# Editing a minibinder against elongation factor P

The target was elongation factor P, with this sequence: MTRVFGTLCLAALAAAAPALADPGGRIDTLDRGEYTCERPGDATTSRGVPAPDQNFKVVNASAYVSNGKRGKYLRLGDQVTMTSGPLKPNRYEMKNGRYLRQLGPDGQPNGLRCVRER

The starting design was an 80-residue minibinder: QENFPFGEVFKMILRRLAEHYRENGSLPRRTIRKAAQILVEGARGLLTEAQMRRLRRILRRALENAEGQRELIEFARAAA

Predicted starting complex, target first:
């Protein structure tokens, strides 16, 4: 009288369907304009520390200029990557239509942020 | 095969189009228009005039009908 092992073990490895929305990210663009970047201040101030070497201007649907040099960018949903040029390979997460947080190598925000003022 | 000297951005766009089409059987018009904007603007200076005309035609036909979308995906697979 032995009926052990009636256990169904169901491990469904569902392949994640790539989504067109974030983070499978819809093909999109950045608004043209100037993005001014800063790093966080120290513990005694909330003012950012300017990072002008990281500033860039989006000039069209695929290109930016930083420090007089042109590069390419790609936006998929809220993820933005500088794919060529002086800011390669910077990655950012867009938080709204004007505000970007730079991502470090681990994919987490690293403190640098850029804002399109106009 | 294809002599389109696409950089990484263009290949990523083309792969993204193919992925979407594979999963959904079609491409939304907004997606095609954004891709066209990026590809045409970014390919200037990289493609010959004949290649650019072909690219524009492929993208235009993809906005017109399902056969055009299939042609775009065939192009994307070959070029990416």
């Amino acid at each position: 009288m032995t009926r052990v092992f009636g256990t169904l073990c169901l491990a469904a490895l569902a392949a994640a369907a790539p989504a067109l929305a974030d983070p499978g990210g819809r093909i999109d663009t950045l608004d043209r304009g100037e993005y001014t970047c800063e790093r966080p201040g120290d513990a005694t101030t909330s003012r950012g520390v300017p990072a002008p070497d990281q500033n860039f201007k989006v000039v069209n649907a695929s290109a930016y200029v930083s420090n007089g040099k042109r590069g390419k960018y790609l936006r998929l949903g809220d993820q933005v990557t500088m794919t060529s040029g002086p800011l390669k390979p910077n990655r950012y997460e867009m938080k709204n239509g004007r505000y970007l947080r730079q991502l470090g190598p681990d994919g987490q925000p690293n403190g640098l942020r850029c804002v399109r003022e106009r | 095969q294809e002599n389109f000297p696409f950089g990484e951005v263009f290949k990523m766009i083309l792969r993204r189009l193919a992925e979407h089409y594979r999963e959904n059987g079609s491409l939304p018009r907004r997606t095609i228009r954004k891709a066209a904007q990026i590809l045409v603007e970014g390919a200037r200076g990289l493609l010959t005039e004949a290649q650019m005309r072909r690219l524009r035609r492929i993208l235009r036909r993809a906005l017109e009908n399902a056969e055009g979308q299939r042609e775009l995906i065939e192009f994307a697979r070959a070029a990416a």

All structures and outcomes came from computing and comparing models of the interface, and none was measured.

1. The binder edit I13Y ranked far lower than the starting design, which remained the incumbent, or best design so far. Ile13, in the binder's first helix, had packed against target Ile27 and Leu74. With tyrosine there, the binder could not be placed on the target with confidence. The large ring and its hydroxyl were probably a poor match for these two aliphatic side chains.

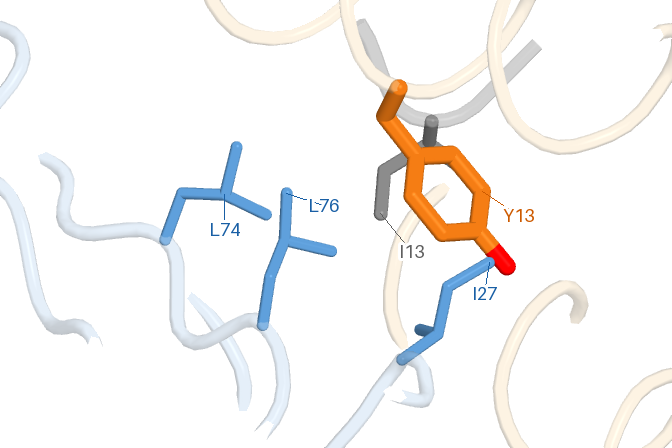
I13Y laid onto the earlier design's pose, with the old side chain in gray, the new one in orange, and target Ile27, Leu74 and Leu76 in blue. In every panel, a dashed line is a polar contact in that particular model; the text goes by what most predictions agree on, which may be fewer bonds.

2. Computed binding went down sharply with K34F, in the second helix. The binder's Lys34 had lain against target Ile27, formed a salt bridge with Asp28 and hydrogen bonded to Thr29. Phenylalanine can offer packing but neither polar interaction, which may be why this design had no reliable bound pose.

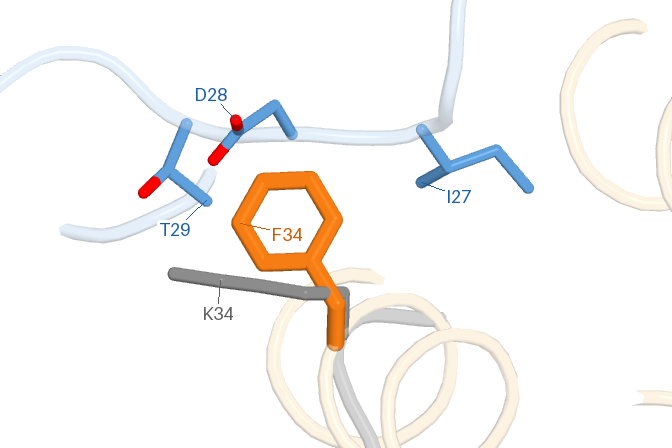
K34F laid onto the earlier design's pose, with target Ile27, Asp28 and Thr29.

3. R16Y was predicted to be harmful. From the first helix, Arg16 had hydrogen bonded to the backbone of target Gly24 and Gly25 while resting against Gly24 and Ile27. The placement of the tyrosine design was uncertain. A rigid ring with a single hydroxyl presumably could not follow this target loop as a long, flexible arginine could.

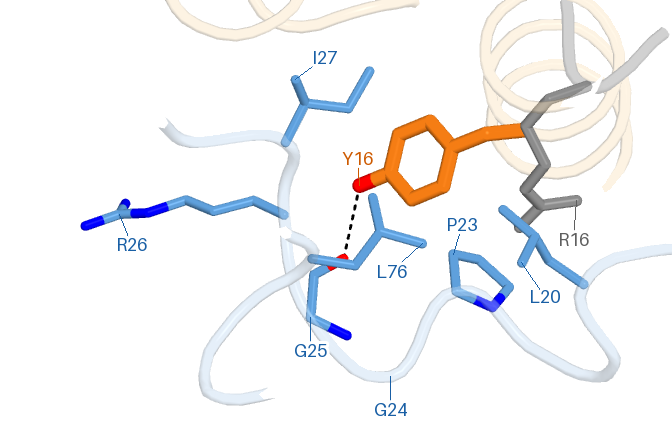
R16Y beside the target stretch from Pro23 to Ile27.

4. The modelled interface deteriorated with P28W. The binder's Pro28 sat in a loop and made no consistent contact with the target, and the tryptophan design gave no trustworthy pose, so contacts did not explain the result. Proline restricts the backbone and may have helped position the second helix.

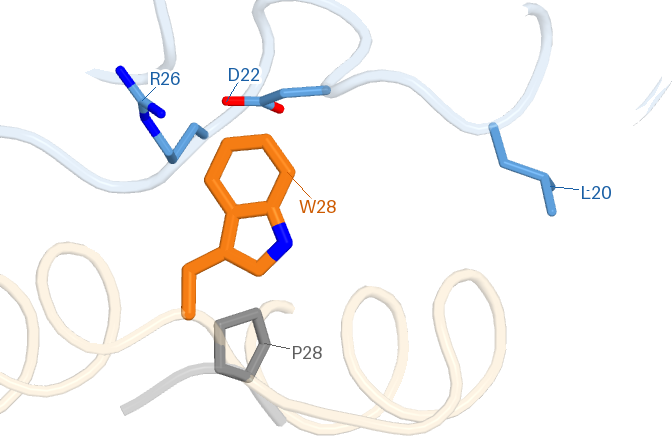
P28W with target Leu20, Asp22 and Arg26.

5. The design carrying R16N ranked lower than the incumbent. No dependable binding arrangement emerged to replace the one in which Arg16 held the backbone of target Gly24 and Gly25. Asparagine can donate hydrogen bonds too, but it is uncharged and much shorter, and it probably lacked the reach.

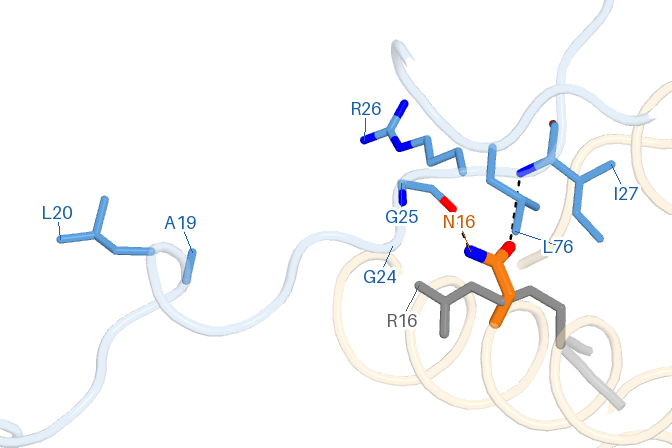
R16N with target residues including Gly24, Gly25, Arg26 and Ile27.

6. T31M, in the second helix, was predicted to be very harmful. Thr31 had only grazed target Ile27, yet methionine left the binder without a well-defined position. So faint a contact hardly accounted for the loss, though there may have been too little room for a longer side chain.

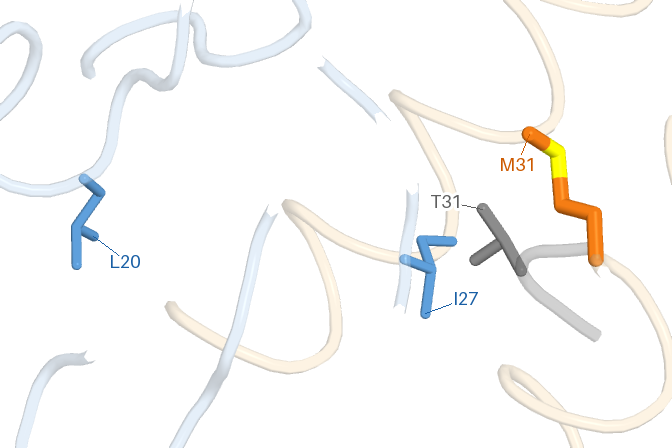
T31M with target Leu20 and Ile27.

7. With G42I, computed binding went down. Gly42, further along the binder's second helix, had made only glancing contact with target Ser62 and Lys72, and the isoleucine design could not be positioned reliably. One plausible reading was that having no side chain here let the helix sit close to the target.

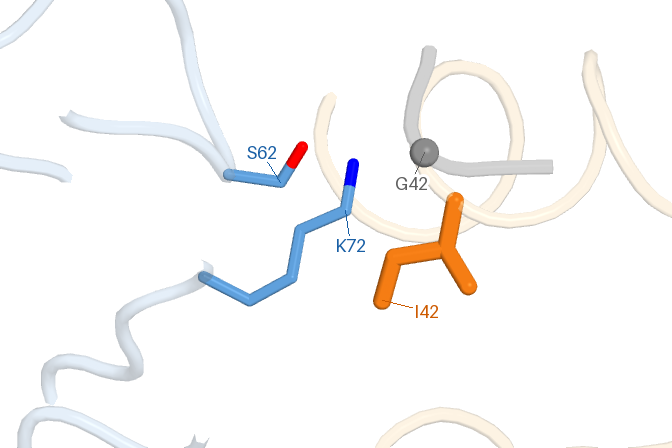
G42I with target Ser62 and Lys72.

8. I13E made the modelled interface deteriorate badly. Where isoleucine had nestled against target Ile27 and Leu74, glutamate produced no convincing complex. Burying a carboxylate against nonpolar groups strips away its water without supplying a partner, a likely penalty here. The starting design was still the incumbent.

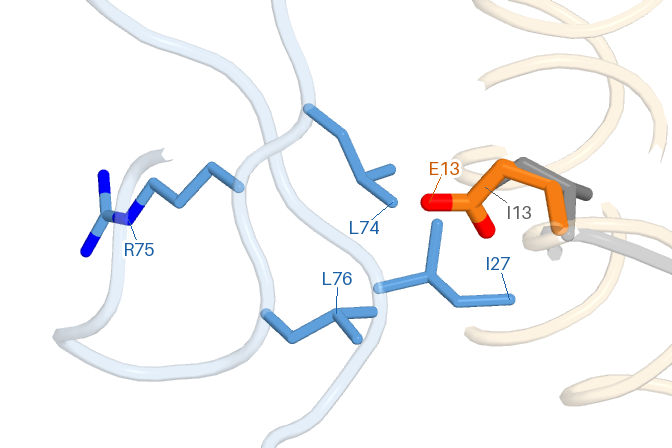
I13E laid onto the earlier design's pose, with target Ile27, Leu74, Arg75 and Leu76.

9. Computed binding went up sharply with I13V, and this design became the incumbent. Valine only brushed target Ile27 and Leu74, against which isoleucine had packed, while the binder's Val9 gained packing on target Lys72. Trimming one carbon while staying nonpolar may have let the first helix settle more comfortably. Taken with the tyrosine and glutamate results, this suggested a preference for a small hydrophobic side chain.

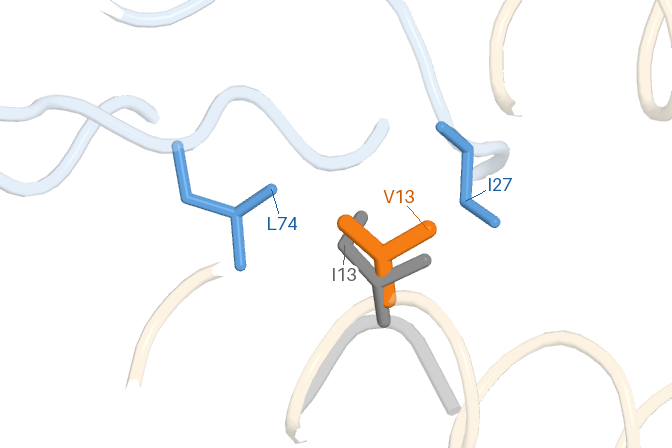
I13V with target Ile27 and Leu74.

10. I38V, made on the new incumbent, ranked far lower. Ile38, in the second helix, had packed against target Thr29 and Ala61, whereas valine merely skimmed those residues and Ile27, Asp28 and Ser62. The binder's Val13 and Glu41 gained packing on target Ile27 and Asn60, respectively, but Val9 lost its contact with target Lys72. The same trim that helped at position 13 seemed to leave this spot underfilled.

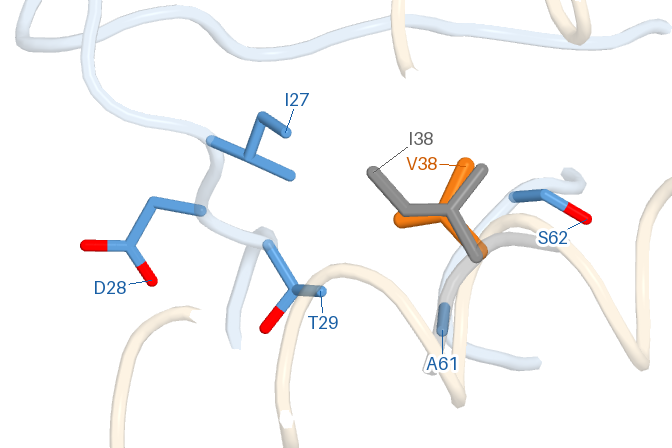
I38V with target Ile27, Asp28, Thr29, Ala61 and Ser62.

11. K34Q was predicted to be strongly harmful. In the incumbent, Lys34 lay across target Ile27 and Asp28, with a salt bridge to Asp28 and a hydrogen bond to Thr29. The glutamine design had no credible pose. Since glutamine keeps some length and can still hydrogen bond, the missing positive charge was a likely cause.

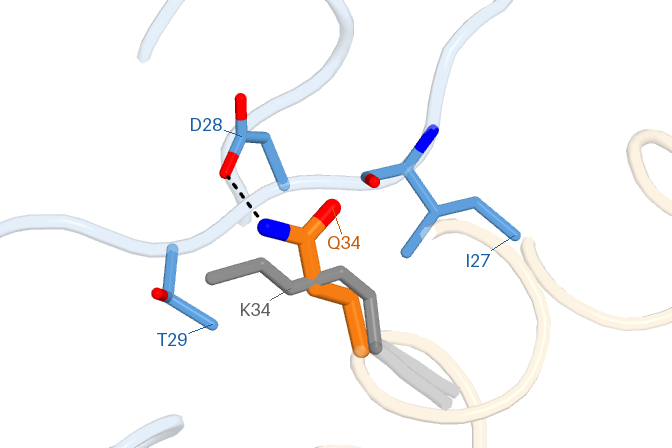
K34Q with target Ile27, Asp28 and Thr29.

12. The modelled interface deteriorated greatly with K34N. Asparagine packed against target Ile27, Asp28 and Thr29 and hydrogen bonded to Asp28 and the Ile27 backbone. However, lysine's salt bridge and its hydrogen bond to Thr29 were gone, and the binder's Val9 came off target Lys72. As with phenylalanine and glutamine, a neutral side chain apparently could not stand in for the charge pair.

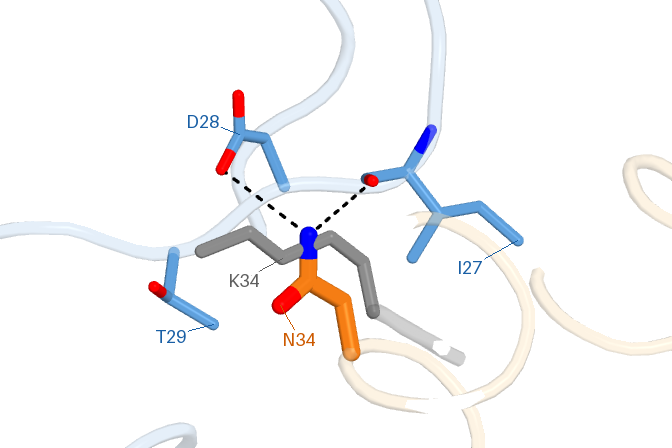
K34N with target Ile27, Asp28 and Thr29.

13. E23R ranked lower than the incumbent. Glu23, in the binder's first helix, had been in marginal contact with target Asp22, and arginine found no lasting partner on the target. A positive charge near an aspartate might look attractive, but no salt bridge formed, and the contacts left the decline unexplained.

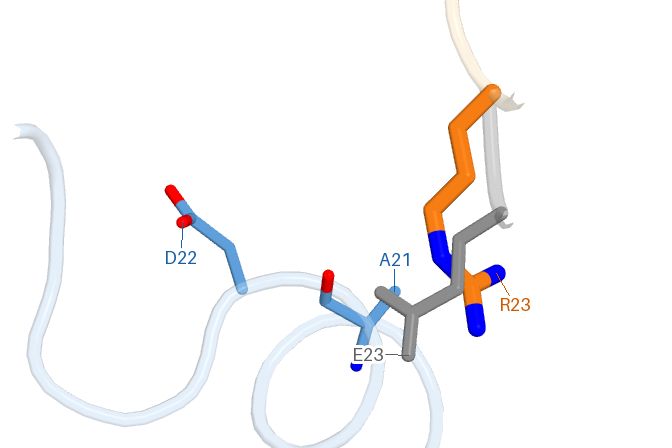
E23R with target Ala21 and Asp22.

14. H20V was predicted to be helpful and was carried forward alongside I13V. Neither histidine nor valine at this first-helix position made a persistent contact with the target, so the interface offered no direct explanation. Any benefit may have come through the binder's own structure.

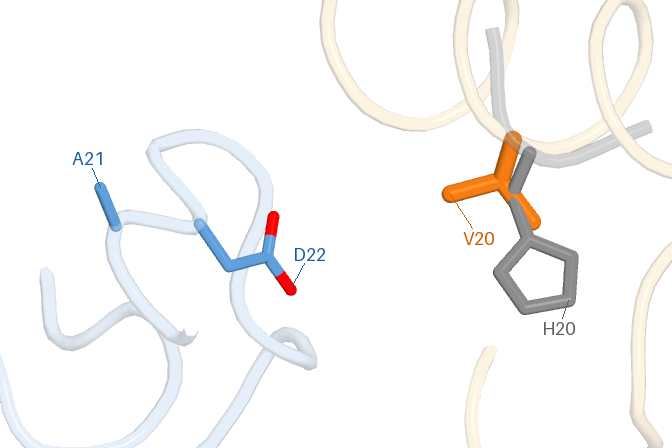
H20V with target Ala21 and Asp22.

15. Computed binding went up with F10E, which joined I13V and H20V in the incumbent. Phe10, in the first helix, had no regular contact with the target, while glutamate formed a salt bridge with target Lys72. The binder's Met12 lost its packing against target Thr83, but the new charge pair appeared to outweigh that cost.

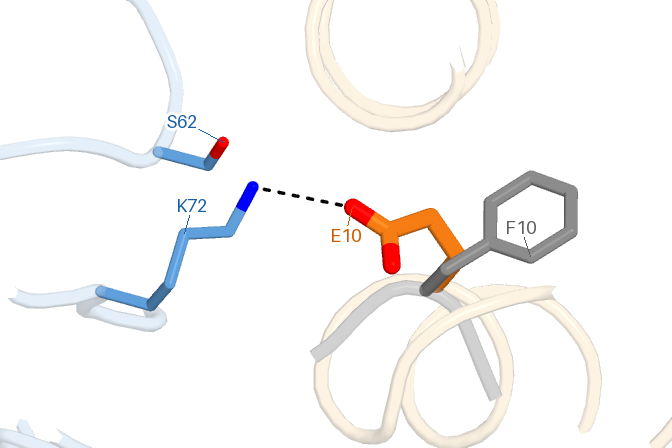
F10E with target Ser62 and Lys72.

16. The G42Q design ranked far lower than this incumbent. Glycine had scarcely met target Ser62 and Lys72, whereas glutamine packed against both and hydrogen bonded to Lys72 and the Ser62 backbone. The binder's Glu41 also gained packing on target Asn60 and Ala61. These added contacts did not explain the drop, although fitting in a side chain may have disturbed how the helix sat.

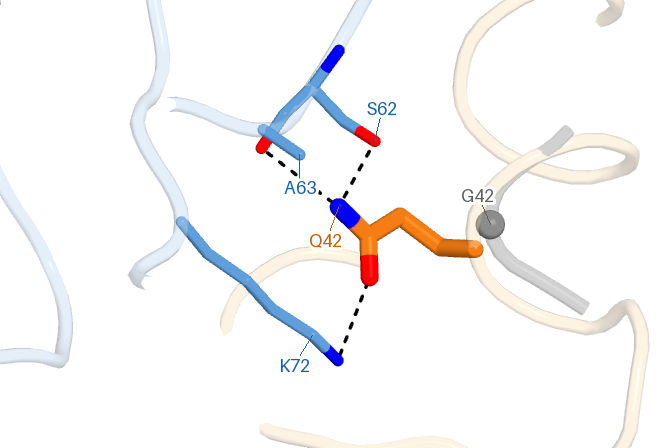
G42Q with target Ser62, Ala63 and Lys72.

17. G42L sent computed binding steeply down. Leucine pressed against target Ser62 and Lys72, which glycine had only grazed. In the binder, Val9 traded its packing on target Lys72 for Leu74, Glu10 lost its salt bridge, Arg30 stopped packing on target Arg26, and Glu41 gained contact with target Asn60. Isoleucine, glutamine and leucine had all fared worse than glycine, pointing to size as the likely problem.

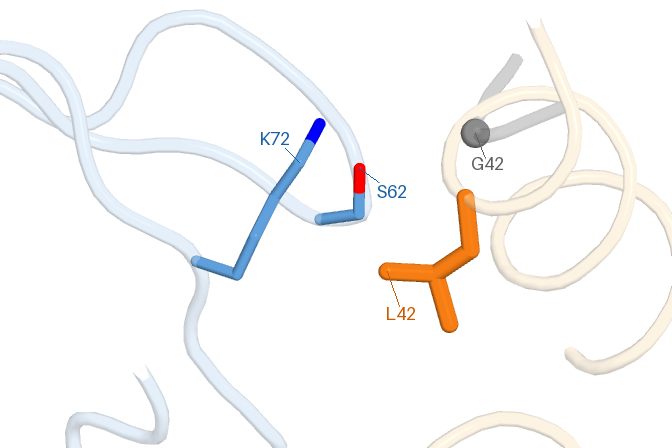
G42L with target Ser62 and Lys72.

18. With R16L, the modelled interface deteriorated severely. Arg16 had packed against target Pro23, Gly24 and Ile27 and hydrogen bonded to the backbone of Gly24 and Gly25. Leucine lay against target Ile27 and Leu76 but could not make those bonds. Although the binder's Val20 gained contact with target Gly24, Leu17 came off target Ile27 and Arg30 parted from target Arg26. Like tyrosine and asparagine, leucine presumably lacked arginine's combination of reach and hydrogen bond donors.

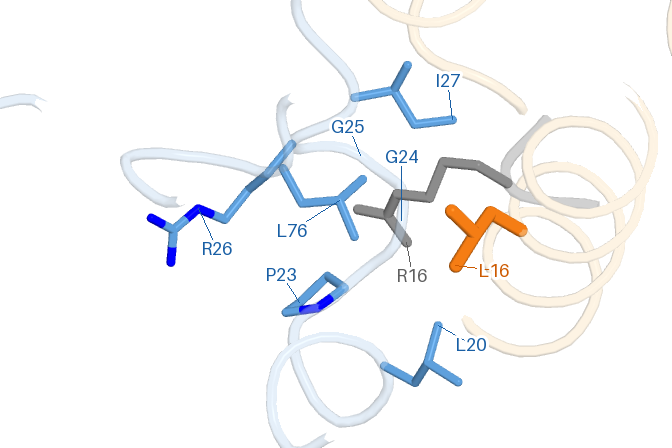
R16L with target residues including Pro23, Gly24, Gly25, Ile27 and Leu76.

The best design overall carried F10E, I13V and H20V. It ranked far higher than the start, and its interface was predicted with confidence.

Its sequence was: QENFPFGEVEKMVLRRLAEVYRENGSLPRRTIRKAAQILVEGARGLLTEAQMRRLRRILRRALENAEGQRELIEFARAAA

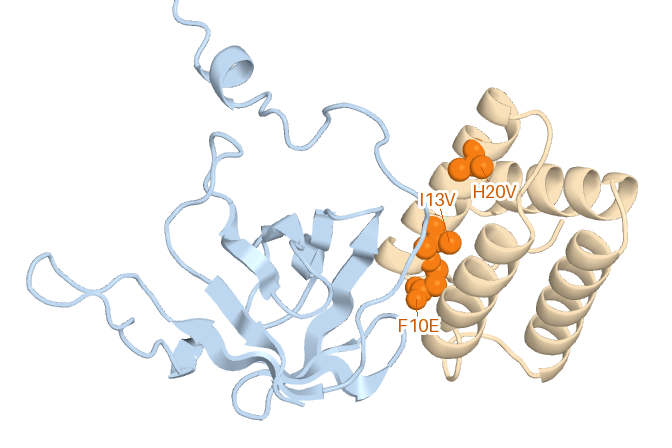
The whole final complex, with the target in pale blue, the binder in pale orange, and the side chains changed by F10E, I13V and H20V as orange spheres.

For this target, the predictions favored two helices with long, positively charged side chains facing the target loop from Pro23 to Thr29. The binder's Arg16 held the backbone of target Gly24 and Gly25, and its Lys34 engaged target Asp28 and Thr29. Every replacement tried at either position ranked lower. An acidic residue at binder position 10 was also favored, opposite target Lys72. Binder Arg30 paired with target Asp28 and binder Glu41 bonded to the backbone of target Ala61, though neither was edited.

Among nonpolar residues, the favored size depended on the position: valine at binder position 13, beside target Ile27 and Leu74, but the larger isoleucine at 38, against target Thr29 and Ala61. The binder's Val9, Met12, Leu17 and Gln37 supplied further packing whose importance went untested. Valine was preferred to histidine at position 20, for no reason visible in the contacts.

The predictions also favored keeping the binder's Gly42, Thr31, Pro28 and Glu23, however little they touched the target. They argued against bulky or acidic residues at 13, neutral residues at 16 or 34, and sizeable side chains at 42, even ones that added contacts.